Designing a minibinder against Danio fatty acid binding protein 1-B.1

The starting design was a 63-residue minibinder modelled against fatty acid binding protein 1-B.1 from Danio. All structures and binding outcomes here were computed, not measured.

Target: MPFSGKFELEKYEGWEEFMTAIGHQELLKKANDGKTQFEIQENGNDYCLTTRSGGKVLNNSFTIGQDTEIQMLSGDKVKTVVHKDGQKLKAALGNITLTWELLDENTLLITLSTADNVAYKRFSKRVA

Starting design: MFSEEEKKELEEAVRKILITYEVVFNLLQEKMDGYSEEEKEEIKKRFERTKRILEEILEILKQ

Here is the predicted structure of the unmutated complex.
């Protein structure tokens, strides 16, 4: 199952628990999801990701196993390495572990988890 | 009074916290569609203030 495609965020789980676990429960004012789209281009070990959210576009590129800098919506850059384990991509972002996984041909799961395994899960549906 | 090893451990921990904080701010922006502009600005100011504090701590640890 290829990662390449376009995905739209459909639902999520664990946001409040995740924010509480990382000490930011005060930011749990009533949340309203904006529309978020992901585009993934996979060419061997090279990946290009485009995130579209709230009228902003964020582009990042990386190669599996190589040092990279991931740009955030704020403009700040975070150094990491993205690893591939079977059908999962994994990266450490500070104290958070980020994974991408295809649950089936049309479902992309993005998970952010703490060291204590508290997870924020984002389920996205393939739309192209 | 920290050893060089202890300073490196502390520096690494603070850098991870800073990165974690930047990730959290990024995630939060996707959830703020119903927030007023005043609420968004207040949250941004809080993030910027904390980021500056963490950066100042890193600078101290380099000495």

The binder's first helix made most of the contacts. Its Ile19, Val23, Val24 and Leu27 lay against nonpolar target side chains, including Leu93, Ile96, Met19 and Trp15. Near the helix end, Glu30 and Lys31 formed salt bridges with target Arg122 and Asp33. From the second helix, Arg46 and Lys51 paired with target Glu26 and Asp76. This design served as the first running best.

1. D33H left predicted affinity about the same, and the edit was not kept. In the loop after the first helix, binder Asp33 had made a backbone hydrogen bond with target Asn32. Histidine lost that bond and leaned on target Asp33, Gly34 and Gly54, apparently an even trade.

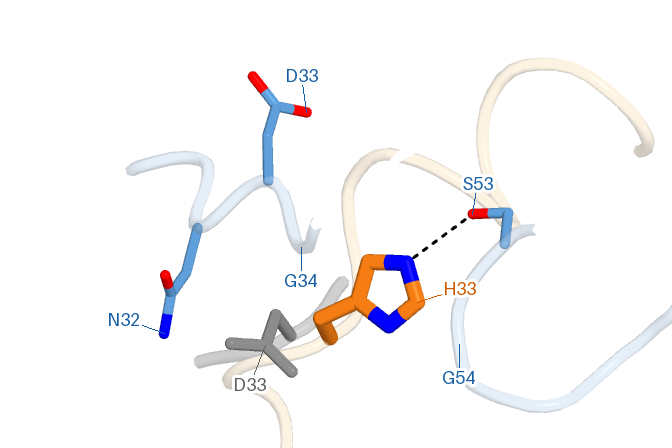
D33H beside target Asn32, Asp33 and Gly54, with the old side chain gray, the new one orange and target residues blue. In every panel, a dashed line is a polar contact in that particular model; the text follows the consensus of the predictions, so the two can differ.

2. V24L, L28Y, Y35F and R46E together were predicted to weaken binding and were discarded. The mutant could not be placed reliably. Binder Val24 had rested on target Met19, Ile22 and His24, and binder Leu28 on target Leu27, so larger side chains may have crowded this patch. R46E also put an acid where arginine had paired with target Glu26. No single edit could be blamed.

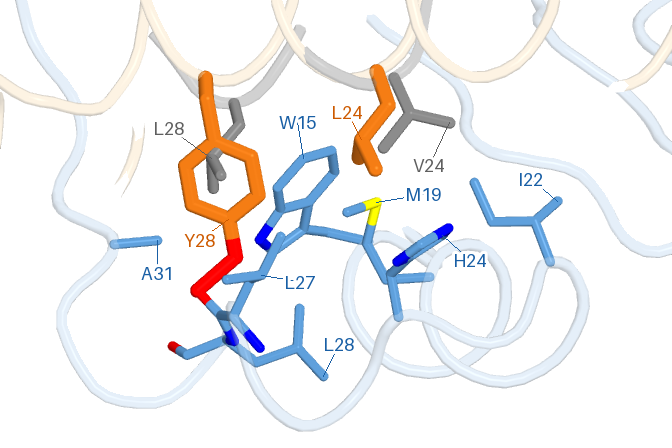
V24L and L28Y near target Met19, Ile22, His24 and Leu27.

3. The mutant with Y21F, F25V, E30Y and G34K ranked far lower and was dropped. Its position on the target was uncertain. The edits removed the acid that paired with target Arg122, shrank the side chain lying on target Ser74 and replaced a flexible loop glycine. Any of these could have contributed.

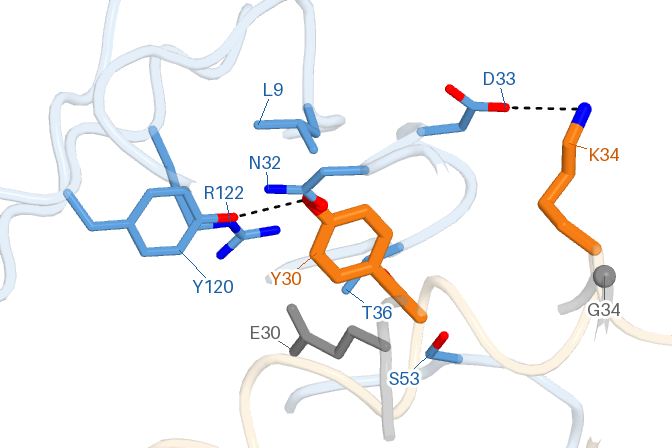
E30Y and G34K near target Asn32, Asp33 and Arg122.

4. L27I, E30K, E39D and F47N were predicted to destabilize the complex greatly, so the running best stood. No dependable pose emerged. Lysine at binder position 30 might have repelled target Arg122, while asparagine replaced the ring that had covered target Leu27. Isoleucine also reshaped the side chain facing target Trp15 and Phe18.

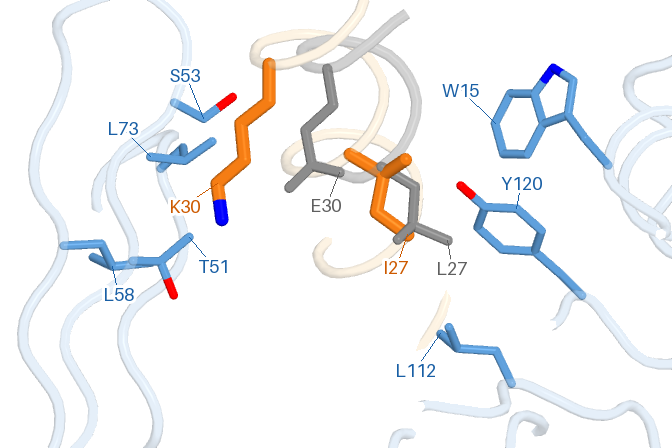
E30K and L27I laid onto the earlier design's pose, near target Trp15, Ser53 and Leu73.

5. I43L was expected neither to help nor to hurt and was not adopted. This second-helix residue only grazed target Leu27, whether isoleucine or leucine. Exchanging two similar nonpolar side chains at the margin probably gave the target little to distinguish.

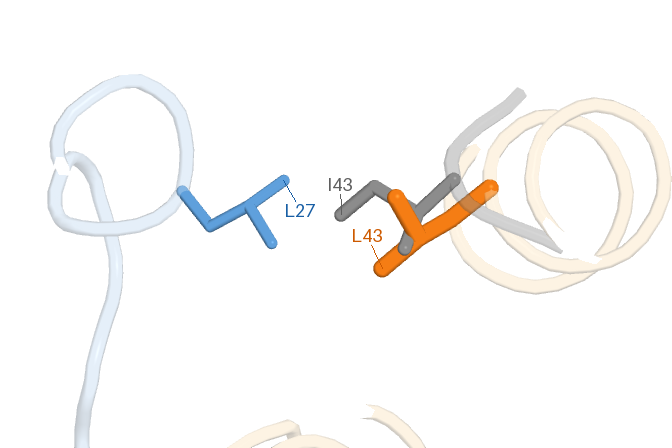
I43L beside target Leu27.

6. With I19T, predicted affinity hardly moved, and isoleucine stayed. Threonine met the same target residues, Val78, Leu93 and Gly94. Both side chains branch close to the backbone, and the smaller, more polar one evidently covered this spot well enough.

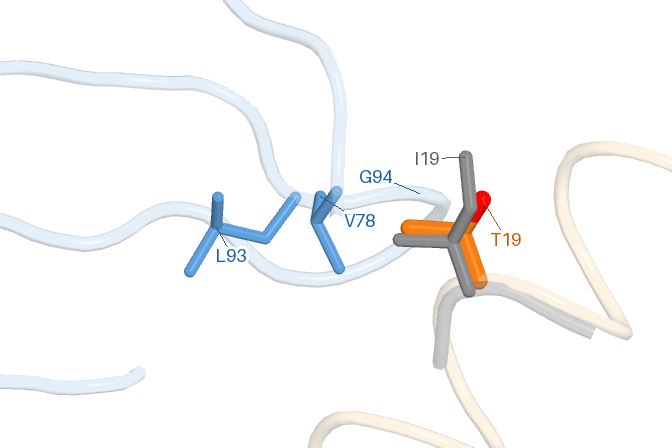
I19T against target Val78, Leu93 and Gly94.

7. E30A ranked level with the running best and was set aside. Alanine gave up the salt bridge to target Arg122 and the backbone hydrogen bond to target Gly34, and only brushed its surroundings. Elsewhere, binder Asn26 gained a hydrogen bond to the backbone of target Ser74. Either such adjustments compensated, or the salt bridge had been worth little.

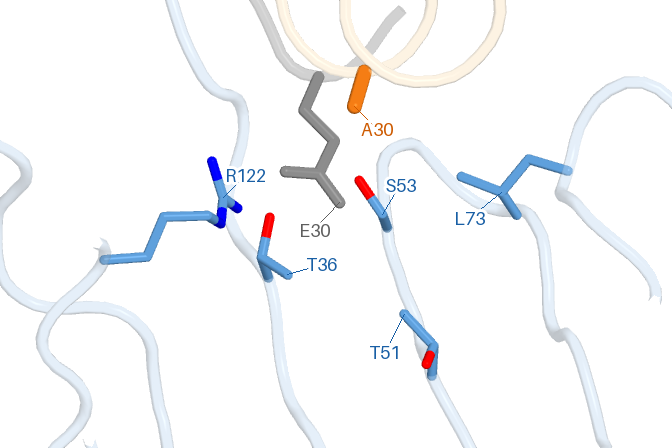
E30A near target Ser53, Leu73 and Arg122.

8. V23F was predicted to weaken binding and was rejected. Binder Val23 had nestled among target Met72, Leu93 and Ile96. Phenylalanine kept those neighbors and reached Leu112 too, while binder Leu28 gained contact with target Trp15 and Met19, and binder Lys31 slipped off target Tyr120. The ring may have been too bulky for the helix to sit as before. Touching more of the target did not ensure a better design.

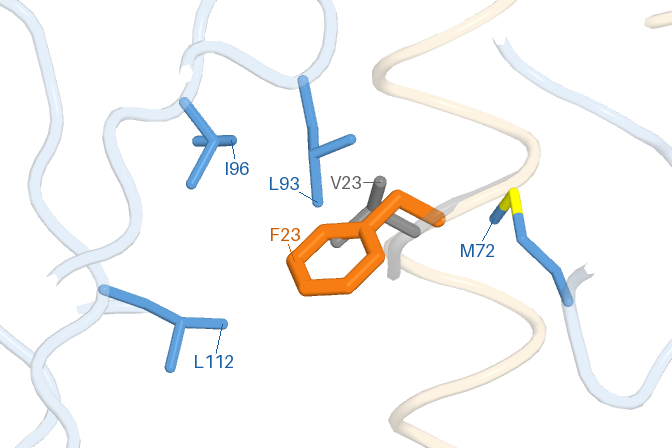
V23F among target Met72, Leu93, Ile96 and Leu112.

9. Predicted affinity was lower with F2L, I19T, K31A and D33E, and none was retained. The mutant had no trustworthy placement. Binder Lys31 had lain along target Trp15 and Tyr120, hydrogen-bonded to Tyr12 and paired with Asp33, which alanine could not reproduce. Since I19T alone was neutral and binder Phe2 had no lasting contact, K31A was a reasonable but unproven suspect.

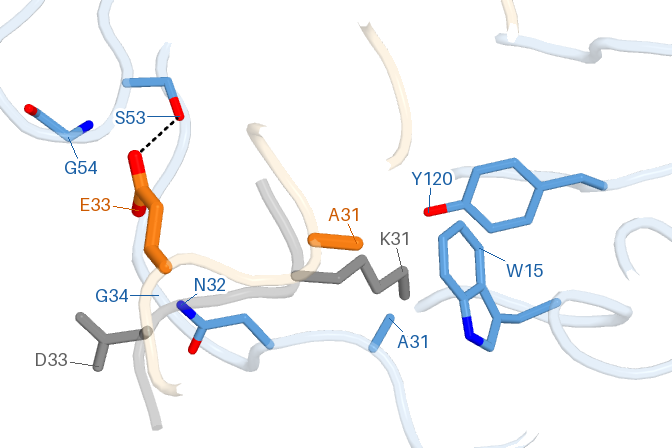
K31A and D33E near target Trp15, Asn32 and Tyr120.

10. I19M, E22K, E30A and K31Q together made no clear difference to predicted binding and were not carried forward. Methionine kept isoleucine's partners, and Lys22 replaced an acid beside target Asp76, also reaching Val78. Both salt bridges at the helix end disappeared. However, binder Gln31 still lay on target Trp15 and Ala31, kept the backbone bond to Asn32 and hydrogen-bonded to Tyr120. A long polar side chain seemed adequate there, although gains and losses could have cancelled.

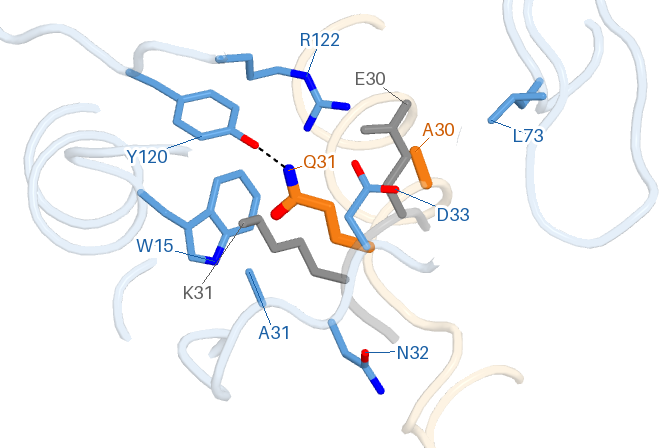
K31Q and E30A near target Trp15, Tyr120 and Arg122.

11. T20Y, V23M, L28M and Q29L were expected to hurt badly and were abandoned. How the mutant sat was unresolved. Binder Thr20 had hydrogen-bonded to the backbone of target Asn95 and touched Ile96. Enlarging both it and Val23 may have overfilled that region, consistent with V23F, but the edits were not separated.

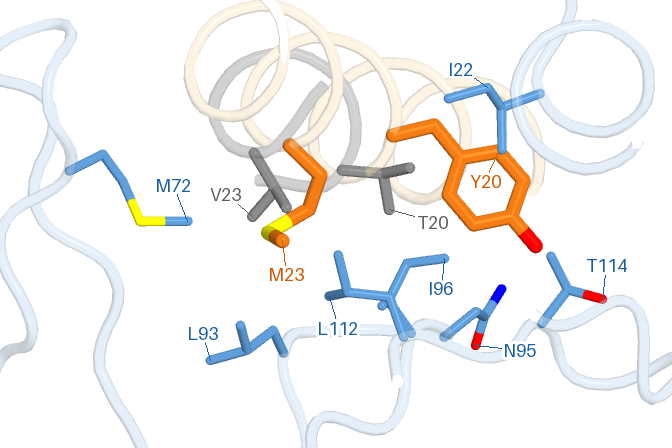
V23M and T20Y near target Leu93, Asn95 and Ile96.

12. E22M was predicted to strengthen binding, and this mutant became the running best. Binder Glu22 had pressed against target Asp76, bringing two negative charges together. Methionine preserved the contact without the charge, so relief of repulsion was the likely reason. E22K had also removed the acid, but its companion edits may have masked any benefit.

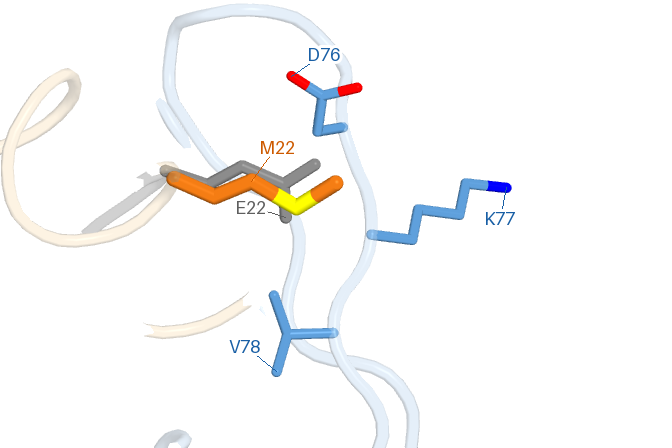
E22M beside target Asp76, Lys77 and Val78.

13. Adding K16E, E30K, K31R and Y35A made predicted affinity far lower, so only E22M remained. The pose was too uncertain to interpret. Binder Lys31 already sat near target Arg122, and a lysine beside it would have concentrated positive charge there. Alanine also removed the tyrosine that, in the running best, lay on target Lys30 and hydrogen-bonded to its backbone. Both were possible causes.

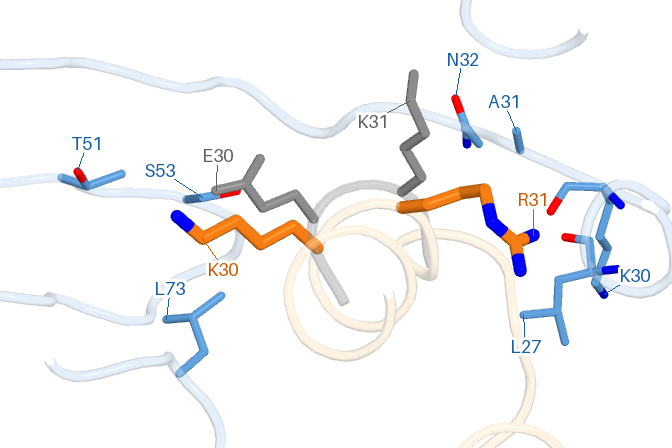
K31R and E30K laid onto the earlier design's pose, near target Ala31, Asn32 and Ser53.

14. N26H ranked higher and joined E22M in the running best. Like asparagine, histidine lay against target Met72 and Leu73 and hydrogen-bonded to the Leu73 backbone. Nearby, binder Gln29 gained a bond to the backbone of target Ser74, and binder Lys31 settled against target Tyr12. The ring may have fitted more snugly, though its unchanged partners left the gain only partly explained.

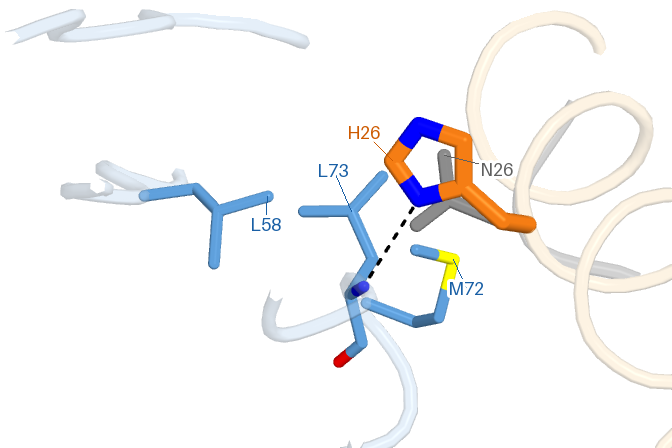
N26H beside target Leu58, Met72 and Leu73.

15. Y21N, L27A, L28V and Q29E were together predicted to stabilize the complex, and all four entered the running best. Binder Glu29 kept the bond to the Ser74 backbone and added a salt bridge with target Lys56. Binder Ala27 still touched target Trp15 but no longer Phe18, Leu112 or Tyr120, while Val28 added target Trp15 and Met19 to its contact with target Leu27. Binder Asn21 left target His24, which binder Phe47 now met. Smaller side chains may have let the helices settle differently, but the credit belonged to the set.

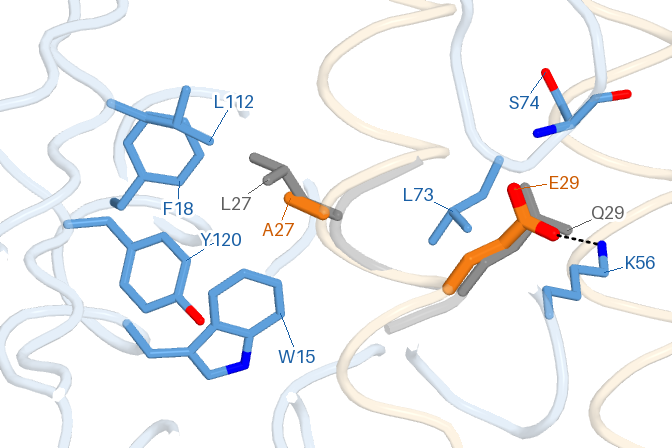
Q29E and L27A near target Trp15, Lys56 and Ser74.

16. With V23Y, E30H, D33K and Y35F, the mutant ranked far lower and was not kept. Binder Tyr23 extended to target Met72, Leu98 and Leu112, recalling the bulk of V23F. His30 traded the salt bridge with target Arg122 for a hydrogen bond to Ser53, and Lys33 retained the backbone bond to target Asn32. Phe35, lacking a hydroxyl, lost the hydrogen bonds to the backbones of target Leu27 and Lys29. Crowding and lost bonds could both have mattered.

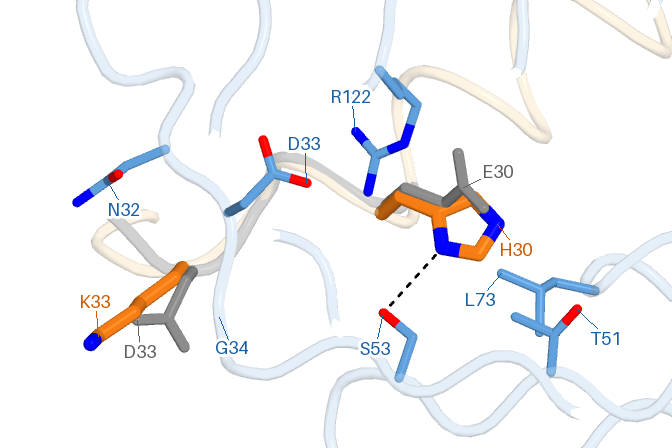
E30H and D33K near target Asn32, Ser53 and Arg122.

The overall best was mutant 15, carrying Y21N, E22M, N26H, L27A, L28V and Q29E. It ranked far higher than the start, and its interface was predicted with confidence.

Final design: MFSEEEKKELEEAVRKILITNMVVFHAVEEKMDGYSEEEKEEIKKRFERTKRILEEILEILKQ

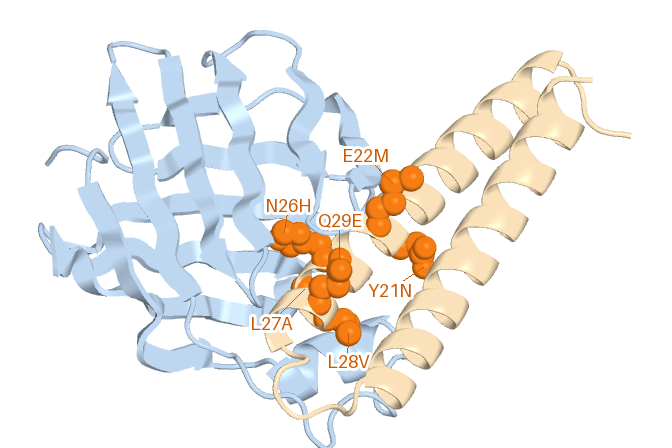
The final complex, with the target pale blue, the binder pale orange and side chains that differ from the start as orange spheres.

The predictions favored a binder whose first helix carried the interface with compact side chains: Thr20 at target Asn95, Val23 against target Leu93 and Ile96, Val24 against target Ile22, and Ala27 and Val28 by target Trp15. The clearest single-edit preferences were methionine over glutamate at binder position 22, facing target Asp76, and histidine at 26, against target Met72 and Leu73. The best design also placed an acid at 29 for target Lys56 and a long polar side chain at 31 along target Trp15. Binder Tyr35 supplied a hydroxyl to the target's backbone, while Glu39, Arg46 and Lys51 complemented target Lys30, Glu26 and Asp76, and Phe47 covered target His24 and Leu27. Binder positions 19, 33 and 43 tolerated some substitution, and 30 accepted alanine.

The predictions argued against an acid facing target Asp76 and an aromatic ring at binder position 23. Less certainly, since these appeared only in combinations, they disfavored larger side chains at 20, 24 and 28, lysine or a ring at 30, alanine at 31 and loss of the tyrosine at 35.